Side-chain recognition between a nanobody and a DUF1330 protein

Target, a DUF1330 domain-containing protein from Actinomycetes: MSKGYVIFTEKISDSDALAAYSAAAVPSVIAAGGTAIIAGPPHLVAEGNWHGDITVVLEFESVATANAWYTGPDYQAVIAQRHEAATSNVVILEGFTPPTLA

Starting nanobody, numbered sequentially along its chain: EVQLQASGGGLVQAGGSLRLSCAASRSISRLLRLGWYRQAPGKQRELVASIILGDLTNYPDSVKGRFAISRDNAENTVYLQMNSLKPEDTAVYYCNTKTWNSEEFWGQGTQVTVSS

Structure prediction before any mutation:
Amino acid sequence: MSKGYVIFTEKISDSDALAAYSAAAVPSVIAAGGTAIIAGPPHLVAEGNWHGDITVVLEFESVATANAWYTGPDYQAVIAQRHEAATSNVVILEGFTPPTLA
Amino acid sequence: EVQLQASGGGLVQAGGSLRLSCAASRSISRLLRLGWYRQAPGKQRELVASIILGDLTNYPDSVKGRFAISRDNAENTVYLQMNSLKPEDTAVYYCNTKTWNSEEFWGQGTQVTVSS
């Protein structure tokens, strides 16, 4: 089963509020079996324009799990805190398992 | 602007335990990342434990199950509990923080030496 990914790009307006949101949201991520694989500023914007001061990538066991987490009641209860602290783009993506040649 | 001071290193026999401490000059309750890194002679610095996004912990396979990162926000201190130590854990250990504004700070290292 392919992993699911949720990518946030955050244009921060209130960094203390964003930190408080993050602390409130993380229990729901843990409960869904998620982990963070990227959290920080772009190392380099090599081409084009990149939205946000930081990028966060969460990884879940599947895209279905990622979707259930995002739309679920525990995360939705805190989502307004993120909206008050930052302007965000959020996308949910399906990963792939490279084919086994043997 | 965040000063970090690591301590607790020393000489320990294989199978033993050590607890490293990293005192921060400012609050650590709202940081993007708190981490411990190590560097053995002739090797690149590597992450051994982190707390990110407030409470998510991350460990490489080489230390998973043996090392545990924790923090005490009231004391502005980050800890690394190291159990079941092996000679290959011998390194200088560094603590690190990153803020939500992308500022990064490093402590001075503390030497850990594990004898067989």
């Amino acid at each position: 089963m392919s992993k699911g990914y949720v990518i946030f790009t955050e244009k921060i307006s209130d960094s203390d509020a964003l930190a408080a949101y993050s602390a409130a949201a993380v229990p729901s991520v843990i409960a869904a079996g998620g982990t963070a694989i990227i959290a920080g500023p772009p190392h380099l914007v090599a081409e084009g324009n990149w939205h946000g001061d930081i990028t966060v990538v969460l990884e879940f066991e599947s895209v279905a799990t990622a979707n259930a987490w995002y739309t679920g009641p525990d995360y939705q209860a805190v989502i307004a805190q993120r909206h008050e602290a930052a302007t965000s783009n959020v996308v949910i993506l399906e990963g792939f398992t490279p084919p086994t040649l043997a | 602007e965040v000063q970090l001071q690591a301590s607790g290193g020393g000489l320990v026999q294989a199978g033993g335990s050590l607890r490293l401490s990293c005192a921060a000059s400012r609050s650590i309750s709202r940081l993007l990342r708190l981490g411990w890194y190590r560097q053995a002679p002739g090797k690149q610095r590597e992450l051994v434990a982190s707390i990110i996004l407030g409470d998510l912990t991350n460990y490489p396979d080489s230390v998973k199950g043996r090392f545990a990162i924790s923090r005490d926000n009231a004391e502005n201190t980050v800890y690394l509990q190291m159990n079941s130590l092996k000679p290959e854990d011998t390194a200088v250990y560094y603590c690190n923080t990153k803020t939500w504004n992308s500022e990064e700070f490093w402590g001075q290292g503390t030497q850990v030496t594990v004898s067989s």

All structures and binding outcomes described here were computed rather than measured.

Mutant 1. The binder received isoleucine in place of Leu32 (CDR1), glutamine in place of Gly54 (CDR2) and tyrosine in place of Ser102 (CDR3). The old residues had respectively touched target Ala39, grazed Ser22 and met Pro41. The combination was notable for greatly impairing predicted binding relative to the starting design, the first incumbent. No reliable bound structure emerged to explain why.

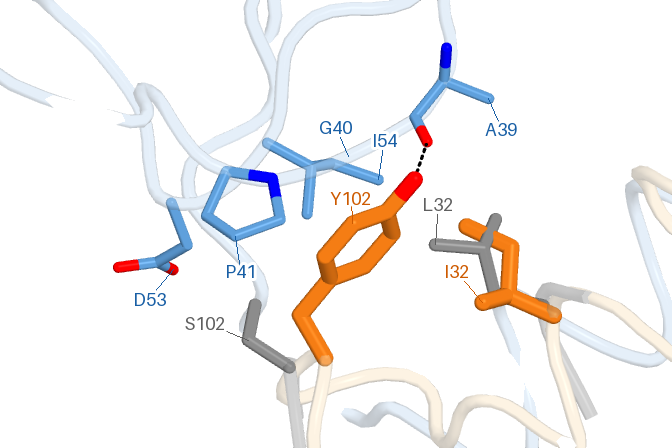
Binder Tyr102 and Ile32 (orange) in place of serine and leucine (gray), with target Ala39, Pro41 and Ile54 (blue). Here and below, any dashes link polar atoms that lie close in one sampled model; a bond that most other predictions lack is treated as absent in the text.

Mutant 2. CDR3 took histidine in place of Trp100, which had covered target Leu18, Ala19, Ser22 and Ile54, and glutamine in place of Asn101, which had grazed target Ser15. The computed verdict was strongly destabilizing for binding. The binder could not be placed with confidence; the smaller, more polar histidine may have covered that largely nonpolar patch poorly.

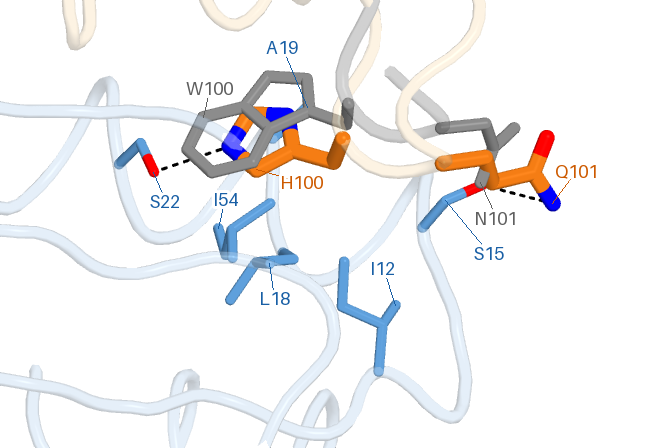
Binder edits to His100 and Gln101, with target Ser15, Leu18, Ala19 and Ile54.

Mutant 3. Tryptophan stood in place of binder Ile52, a CDR2 contact of target Ala36, and tyrosine in place of Ser102, beside target Pro41. Predicted binding was far worse than the incumbent's. The geometry was uncertain, so crowding by the larger rings remained a conjecture.

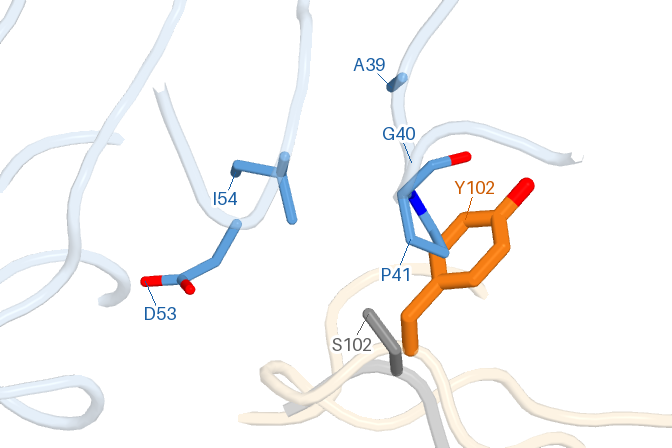
The binder edit to Tyr102, overlaid on the incumbent's pose, with target Pro41, Asp53 and Ile54.

Mutant 4. The binder carried isoleucine in place of both Leu56 and Thr99, and threonine in place of Asn101. Only Leu56, in CDR2, had made substantial contact, with target Val26, Val29, Ile30 and Ala36. Modelled affinity worsened. Ile56 exchanged target Val29 for Thr35, while the other edited residues stayed peripheral. Branching nearer the backbone may have shortened its reach into this hydrophobic patch.

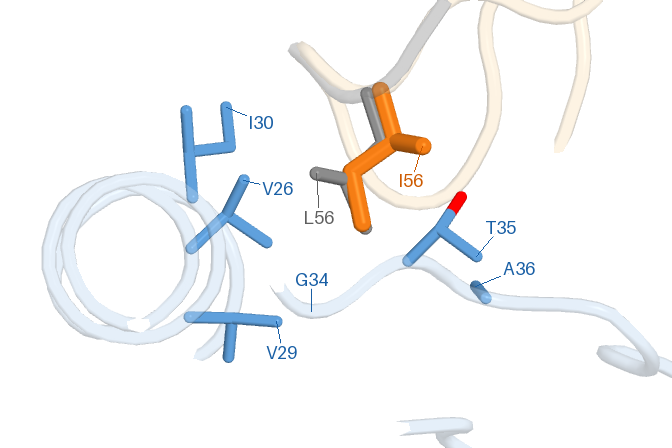
The binder edit to Ile56, with target Val26, Val29, Ile30 and Thr35.

Mutant 5. Isoleucine in place of binder Leu56 returned, with leucine in place of Asn101 and valine in place of Arg30, a CDR1 residue that had rested on target Ala19 and Ala20. Computed affinity went sharply down. Without a dependable model of the complex, the cause was unresolved.

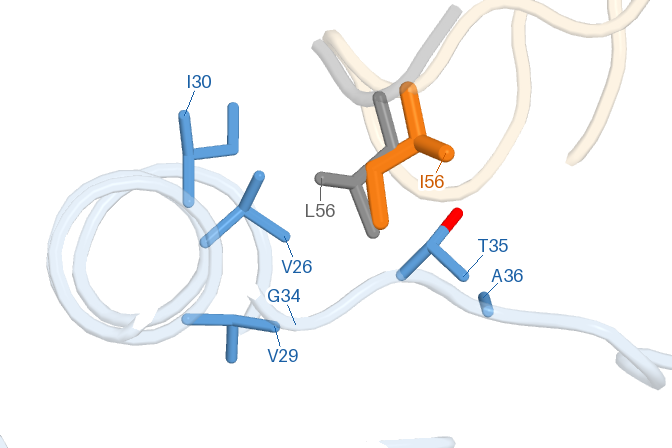
The binder edit to Ile56, with target Val26, Val29, Ile30 and Ala36.

Mutant 6. CDR3 received histidine in place of Asn101, near target Ser15, and phenylalanine in place of Ser102, on target Pro41. According to the prediction, this mutant bound better than the incumbent, and both edits were carried forward. His101 hydrogen-bonded to target Ser15, and Phe102 spread across target Pro41, Asp53 and Ile54. Binder Leu32 meanwhile shifted from target Ala39 to Ile54. The hydrogen bond, the ring's broader packing or both may have helped.

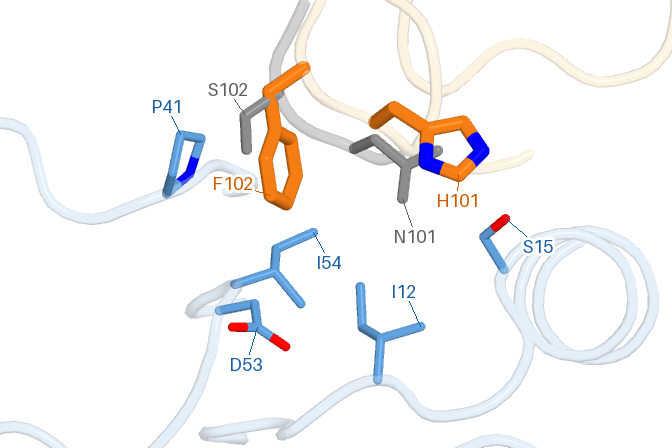
Binder edits to Phe102 and His101, with target Ser15, Pro41, Asp53 and Ile54.

Mutant 7. The binder took tyrosine in place of Leu32 and tryptophan in place of Phe102, which had shared target Ile54. The pair merited attention for severely impairing predicted binding. Tyr32 hydrogen-bonded to the target backbone at Ala39 and Gly40, but Trp102 missed target Asp53, and binder Trp100 lost target Ile54. The added bulk perhaps displaced Trp100.

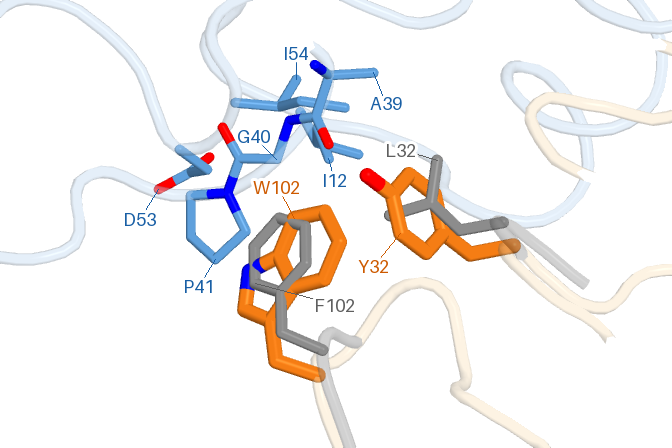
Binder edits to Trp102 and Tyr32, with target Ala39, Gly40, Pro41 and Ile54.

Mutant 8. The binder edits were isoleucine in place of Arg30, methionine in place of Leu53 and histidine in place of Trp100. Arg30 and Trp100 had shared target Ala19; Leu53, in CDR2, had touched target Ala39 and Val56 while its backbone hydrogen-bonded to target Ser22. The set was computed to be highly destabilizing for binding. As with the earlier His100 mutant, no trustworthy complex resulted, although the histidine was never tested alone.

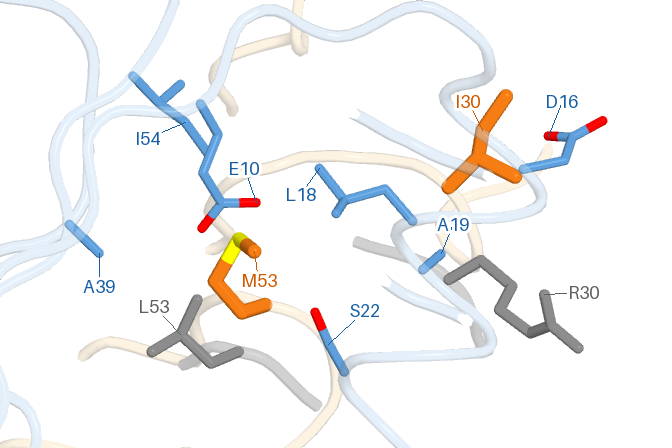
Binder edits to Met53 and Ile30, with target Asp16, Ala19, Ser22 and Ala39.

Mutant 9. CDR2 carried asparagine in place of both Asp55 and Leu56, and threonine in place of Asn58. Leu56 had lain against target Val26, Val29 and Ile30; the others had only brushed the surface. Expected binding was much poorer than the incumbent's. Asn56 left those helical residues for target Ala36, Asn55 settled on target Val26 and Ile30, and binder Leu53 lost target Val56. Polar amides probably made poor partners for this aliphatic surface.

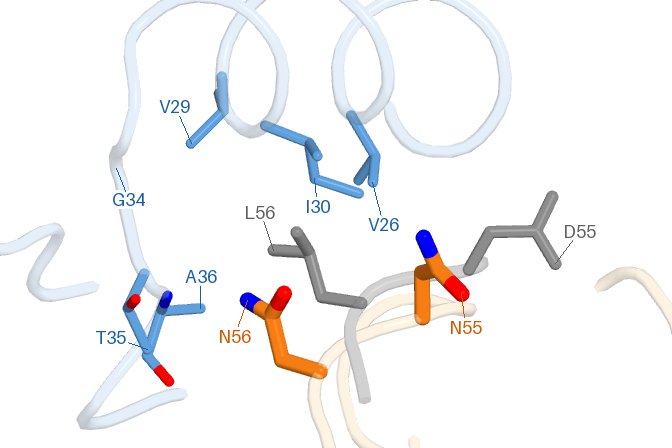
Binder edits to Asn56 and Asn55, with target Val26, Val29, Ile30 and Ala36.

Mutant 10. Methionine stood in place of binder Leu53, on target Ala39 and Val56, and isoleucine in place of Phe102, on target Pro41, Asp53 and Ile54. Predicted affinity worsened greatly. Met53 kept the backbone hydrogen bond but lost target Ala39, Ile102 lost target Asp53, and binder Leu32 left target Ile54. Hydrophobicity apparently did not substitute for shape.

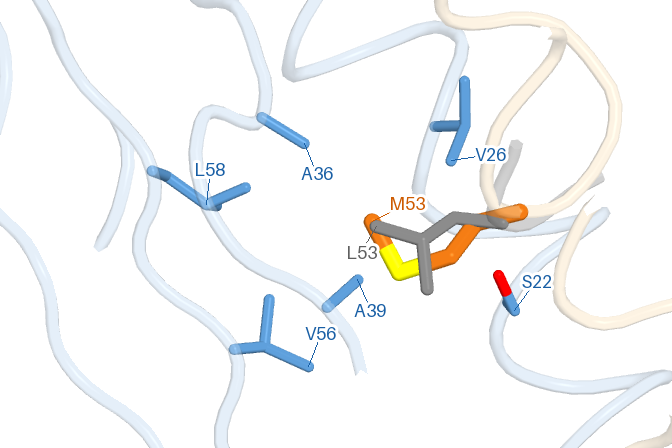
The binder edit to Met53, with target Ser22, Ala39 and Val56.

Mutant 11. CDR2 took valine in place of Ile52, beside target Ala36, and lysine in place of Leu56, on target Val26, Val29 and Ile30. Modelled affinity dropped steeply. No convincing pose was found, though burying a charge among aliphatic side chains was a plausible penalty.

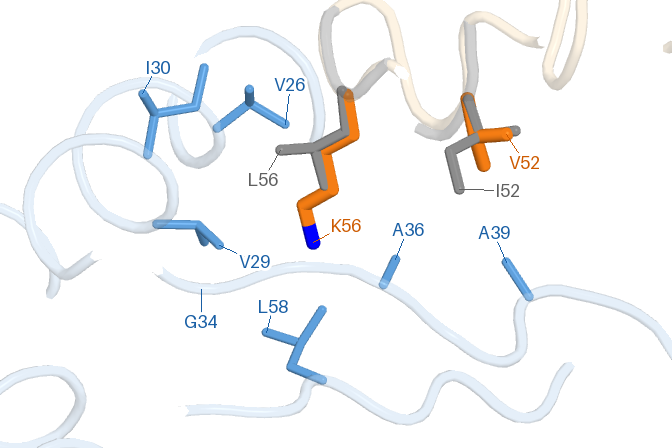
Binder edits to Lys56 and Val52, overlaid on the incumbent's pose, with target Val26, Val29, Ile30 and Ala36.

Mutant 12. The binder received phenylalanine in place of Leu53, against target Ala39 and Val56, and valine in place of Leu56, against the helical patch. In the prediction, it bound far worse than the incumbent. Its placement was uncertain; the ring may have been too large, or the valine too short.

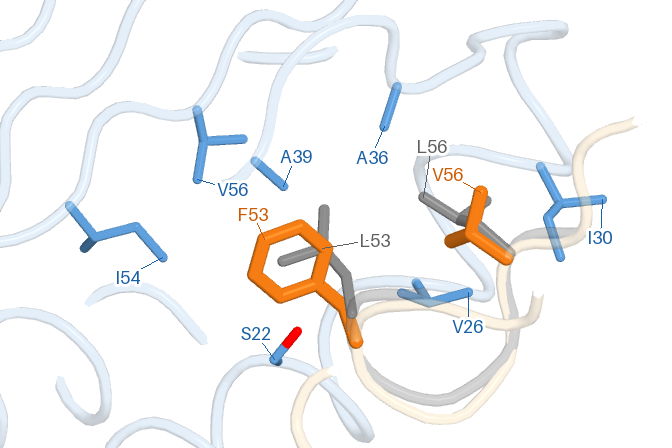
Binder edits to Phe53 and Val56, overlaid on the incumbent's pose, with target Ser22, Val26, Ile30 and Ala39.

Mutant 13. Leucine stood in place of binder Arg30, on target Ala19 and Ala20, and glycine in place of Phe102, on target Pro41, Asp53 and Ile54. The pair was of interest because it impaired computed binding. Leu30 touched target Asp16 and Ala19, Gly102 scarcely reached target Pro41, and binder Leu32 slid from target Ile54 back to Ala39. Reduced packing around target Ile54 may have mattered in this setting.

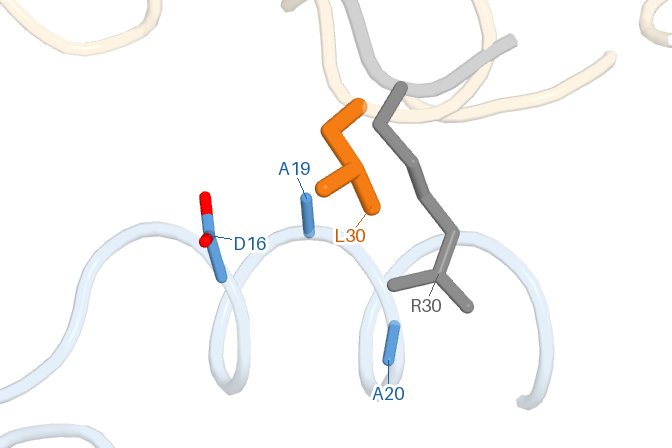
The binder edit to Leu30, with target Asp16, Ala19 and Ala20.

Mutant 14. CDR3 carried valine in place of Trp100 and tryptophan in place of Phe102, both former neighbours of target Ile54. The predicted verdict was a large destabilization of binding. Contacts could not be assigned reliably, but valine seemed unlikely to span the target's helix and strand as Trp100 had.

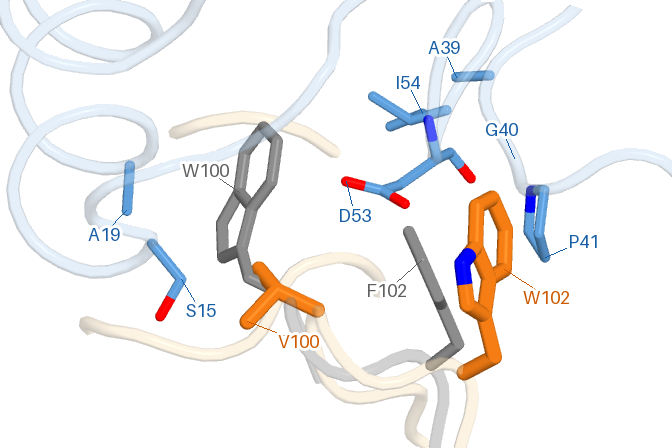
Binder edits to Trp102 and Val100, overlaid on the incumbent's pose, with target Ala19, Pro41 and Ile54.

Mutant 15. The binder took asparagine in place of Arg30, tyrosine in place of Leu56 and isoleucine in place of Phe102, at the patches around target Ala19, Val29 and Pro41 respectively. Modelled binding was worse than the incumbent's. Asn30 and Tyr56 hydrogen-bonded to the target backbone at Ala19 and Gly34. However, Tyr56 left the aliphatic helical patch, binder Asp55 moved against it, and binder Leu53 lost its hydrogen bond and its contact with target Val56. The new bonds apparently did not repay these changes.

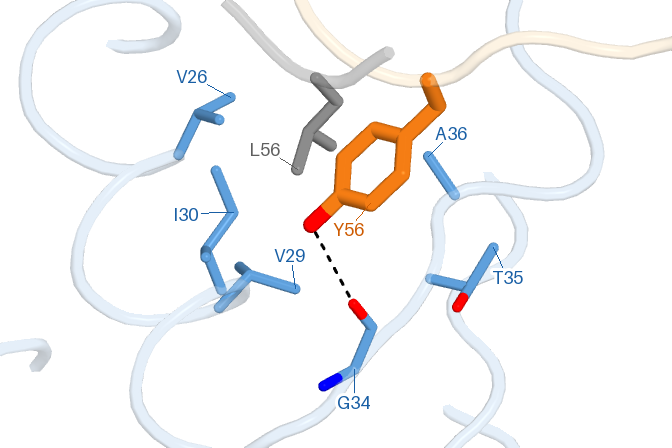
The binder edit to Tyr56, with target Val29, Gly34, Thr35 and Ala36.

Mutant 16. The binder received phenylalanine in place of both Leu32 and Leu56, and glycine in place of Asp55. Leu32 had touched target Ile54, and Leu56 target Val26, Val29 and Ile30, a patch that Asp55 skimmed. Predicted affinity improved, and all three edits were kept. Phe32 added target Ala39, while Phe56 held the helix and also reached target Thr35, Ala36 and Leu58. Binder Phe102 traded target Asp53 for Gly40, and binder Arg30 left target Ala20. Fuller packing, or removal of a carboxylate beside nonpolar surface, could have explained the gain.

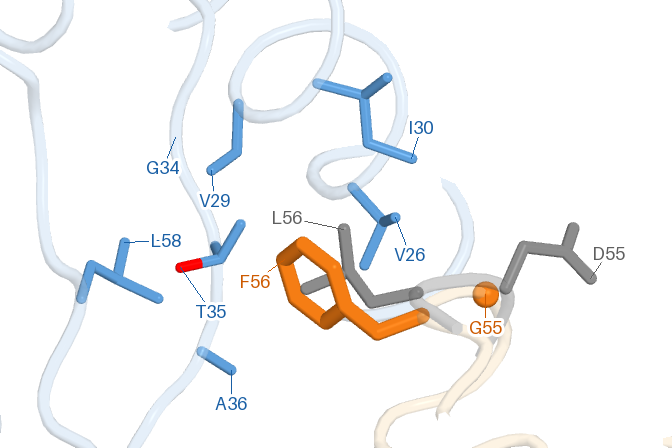
Binder edits to Phe56 and Gly55, with target Val26, Val29, Ile30, Ala36 and Leu58.

Mutant 17. Leucine returned in place of binder Phe32 and Phe56, whose rings had reached target Ala39 and Leu58, with threonine in place of His101, the partner of target Ser15. Computed affinity stayed roughly flat, and the incumbent remained. The rings' extra contacts and the hydrogen bond vanished, while contacts with target Ala20, Ala36 and Asp53 returned elsewhere. These may have compensated, or the retained Gly55 may have supplied part of the earlier gain.

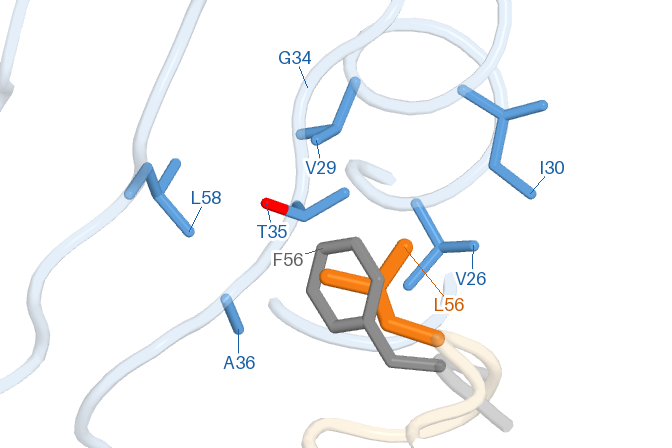
The binder edit to Leu56, with target Val26, Val29, Ile30 and Leu58.

Mutant 18. Tryptophan stood in place of binder Ile52, by then only grazing target Ala39, and isoleucine in place of Phe102, on target Gly40, Pro41 and Ile54. According to the prediction, the mutant bound much more weakly than the incumbent. No credible structure separated the edits, each of which had appeared in a weaker mutant before.

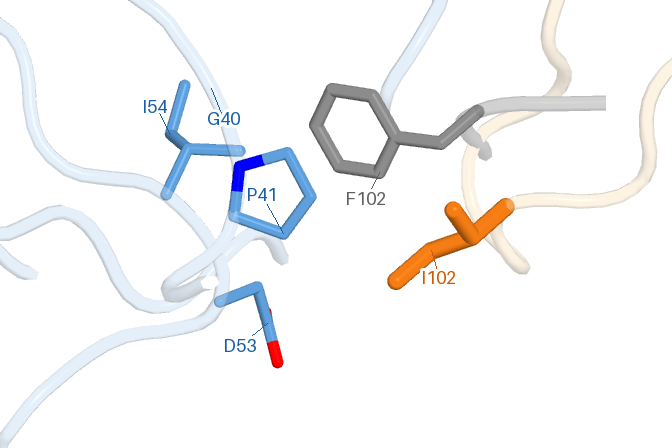
The binder edit to Ile102, with target Gly40, Pro41 and Ile54.

Mutant 19. The binder carried threonine in place of Arg30, by then salt-bridged to target Asp16, leucine in place of Phe32 and glycine in place of Phe102. Both rings had touched target Ile54. Predicted binding proved noteworthy for hardly moving, and the incumbent stayed. Thr30 touched target Asp16 without a salt bridge, Gly102 made little contact, and binder His101 lost its hydrogen bond. Leu32 retained target Ala39 and Ile54, but the contacts did not explain the tolerance.

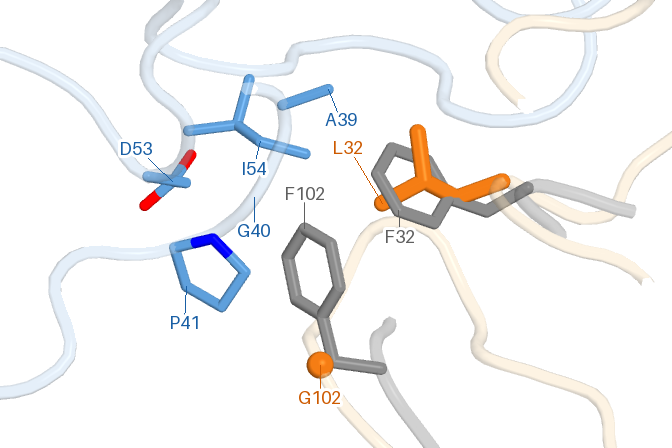
Binder edits to Leu32 and Gly102, with target Ala39, Pro41 and Ile54.

The best design was mutant 16, which carried Phe32, Gly55, Phe56, His101 and Phe102 and was predicted to bind far better than the start, with a confidently modelled interface.

Final sequence: EVQLQASGGGLVQAGGSLRLSCAASRSISRLFRLGWYRQAPGKQRELVASIILGGFTNYPDSVKGRFAISRDNAENTVYLQMNSLKPEDTAVYYCNTKTWHFEEFWGQGTQVTVSS

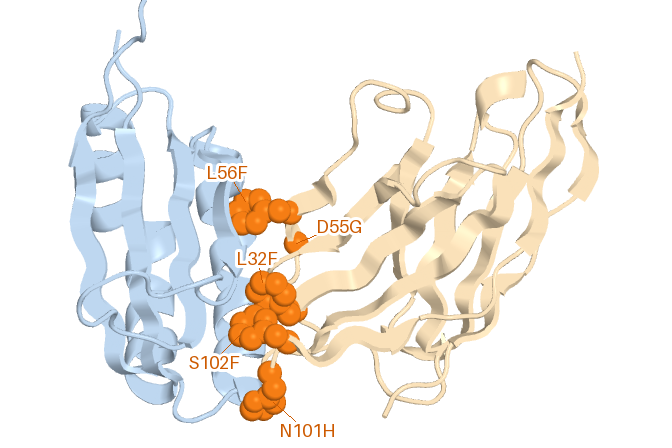
The whole final complex, with the target pale blue, the binder pale orange and the side chains that differ from the start as orange spheres.

The predictions favored a largely hydrophobic interface built on binder positions 53, 56 and 100. Trp100 bridged the target helix and Ile54, while Leu53 combined nonpolar packing with a backbone hydrogen bond to target Ser22. Every mutant that replaced either fared far worse, although always alongside other edits. Position 56 suited phenylalanine or leucine against target Val26, Val29 and Ile30, with glycine beside it at 55 in the best design.

The surrounding binder positions allowed more latitude. Leucine or phenylalanine served at 32. His101 and Phe102 improved predicted binding together, yet each, like Arg30 with its salt bridge, was later replaceable in combination. The predictions disfavored combinations with charged, polar or β-branched residues at 56, tryptophan at 52, or tyrosine, tryptophan or isoleucine at 102, as well as those that gained hydrogen bonds while giving up nonpolar packing.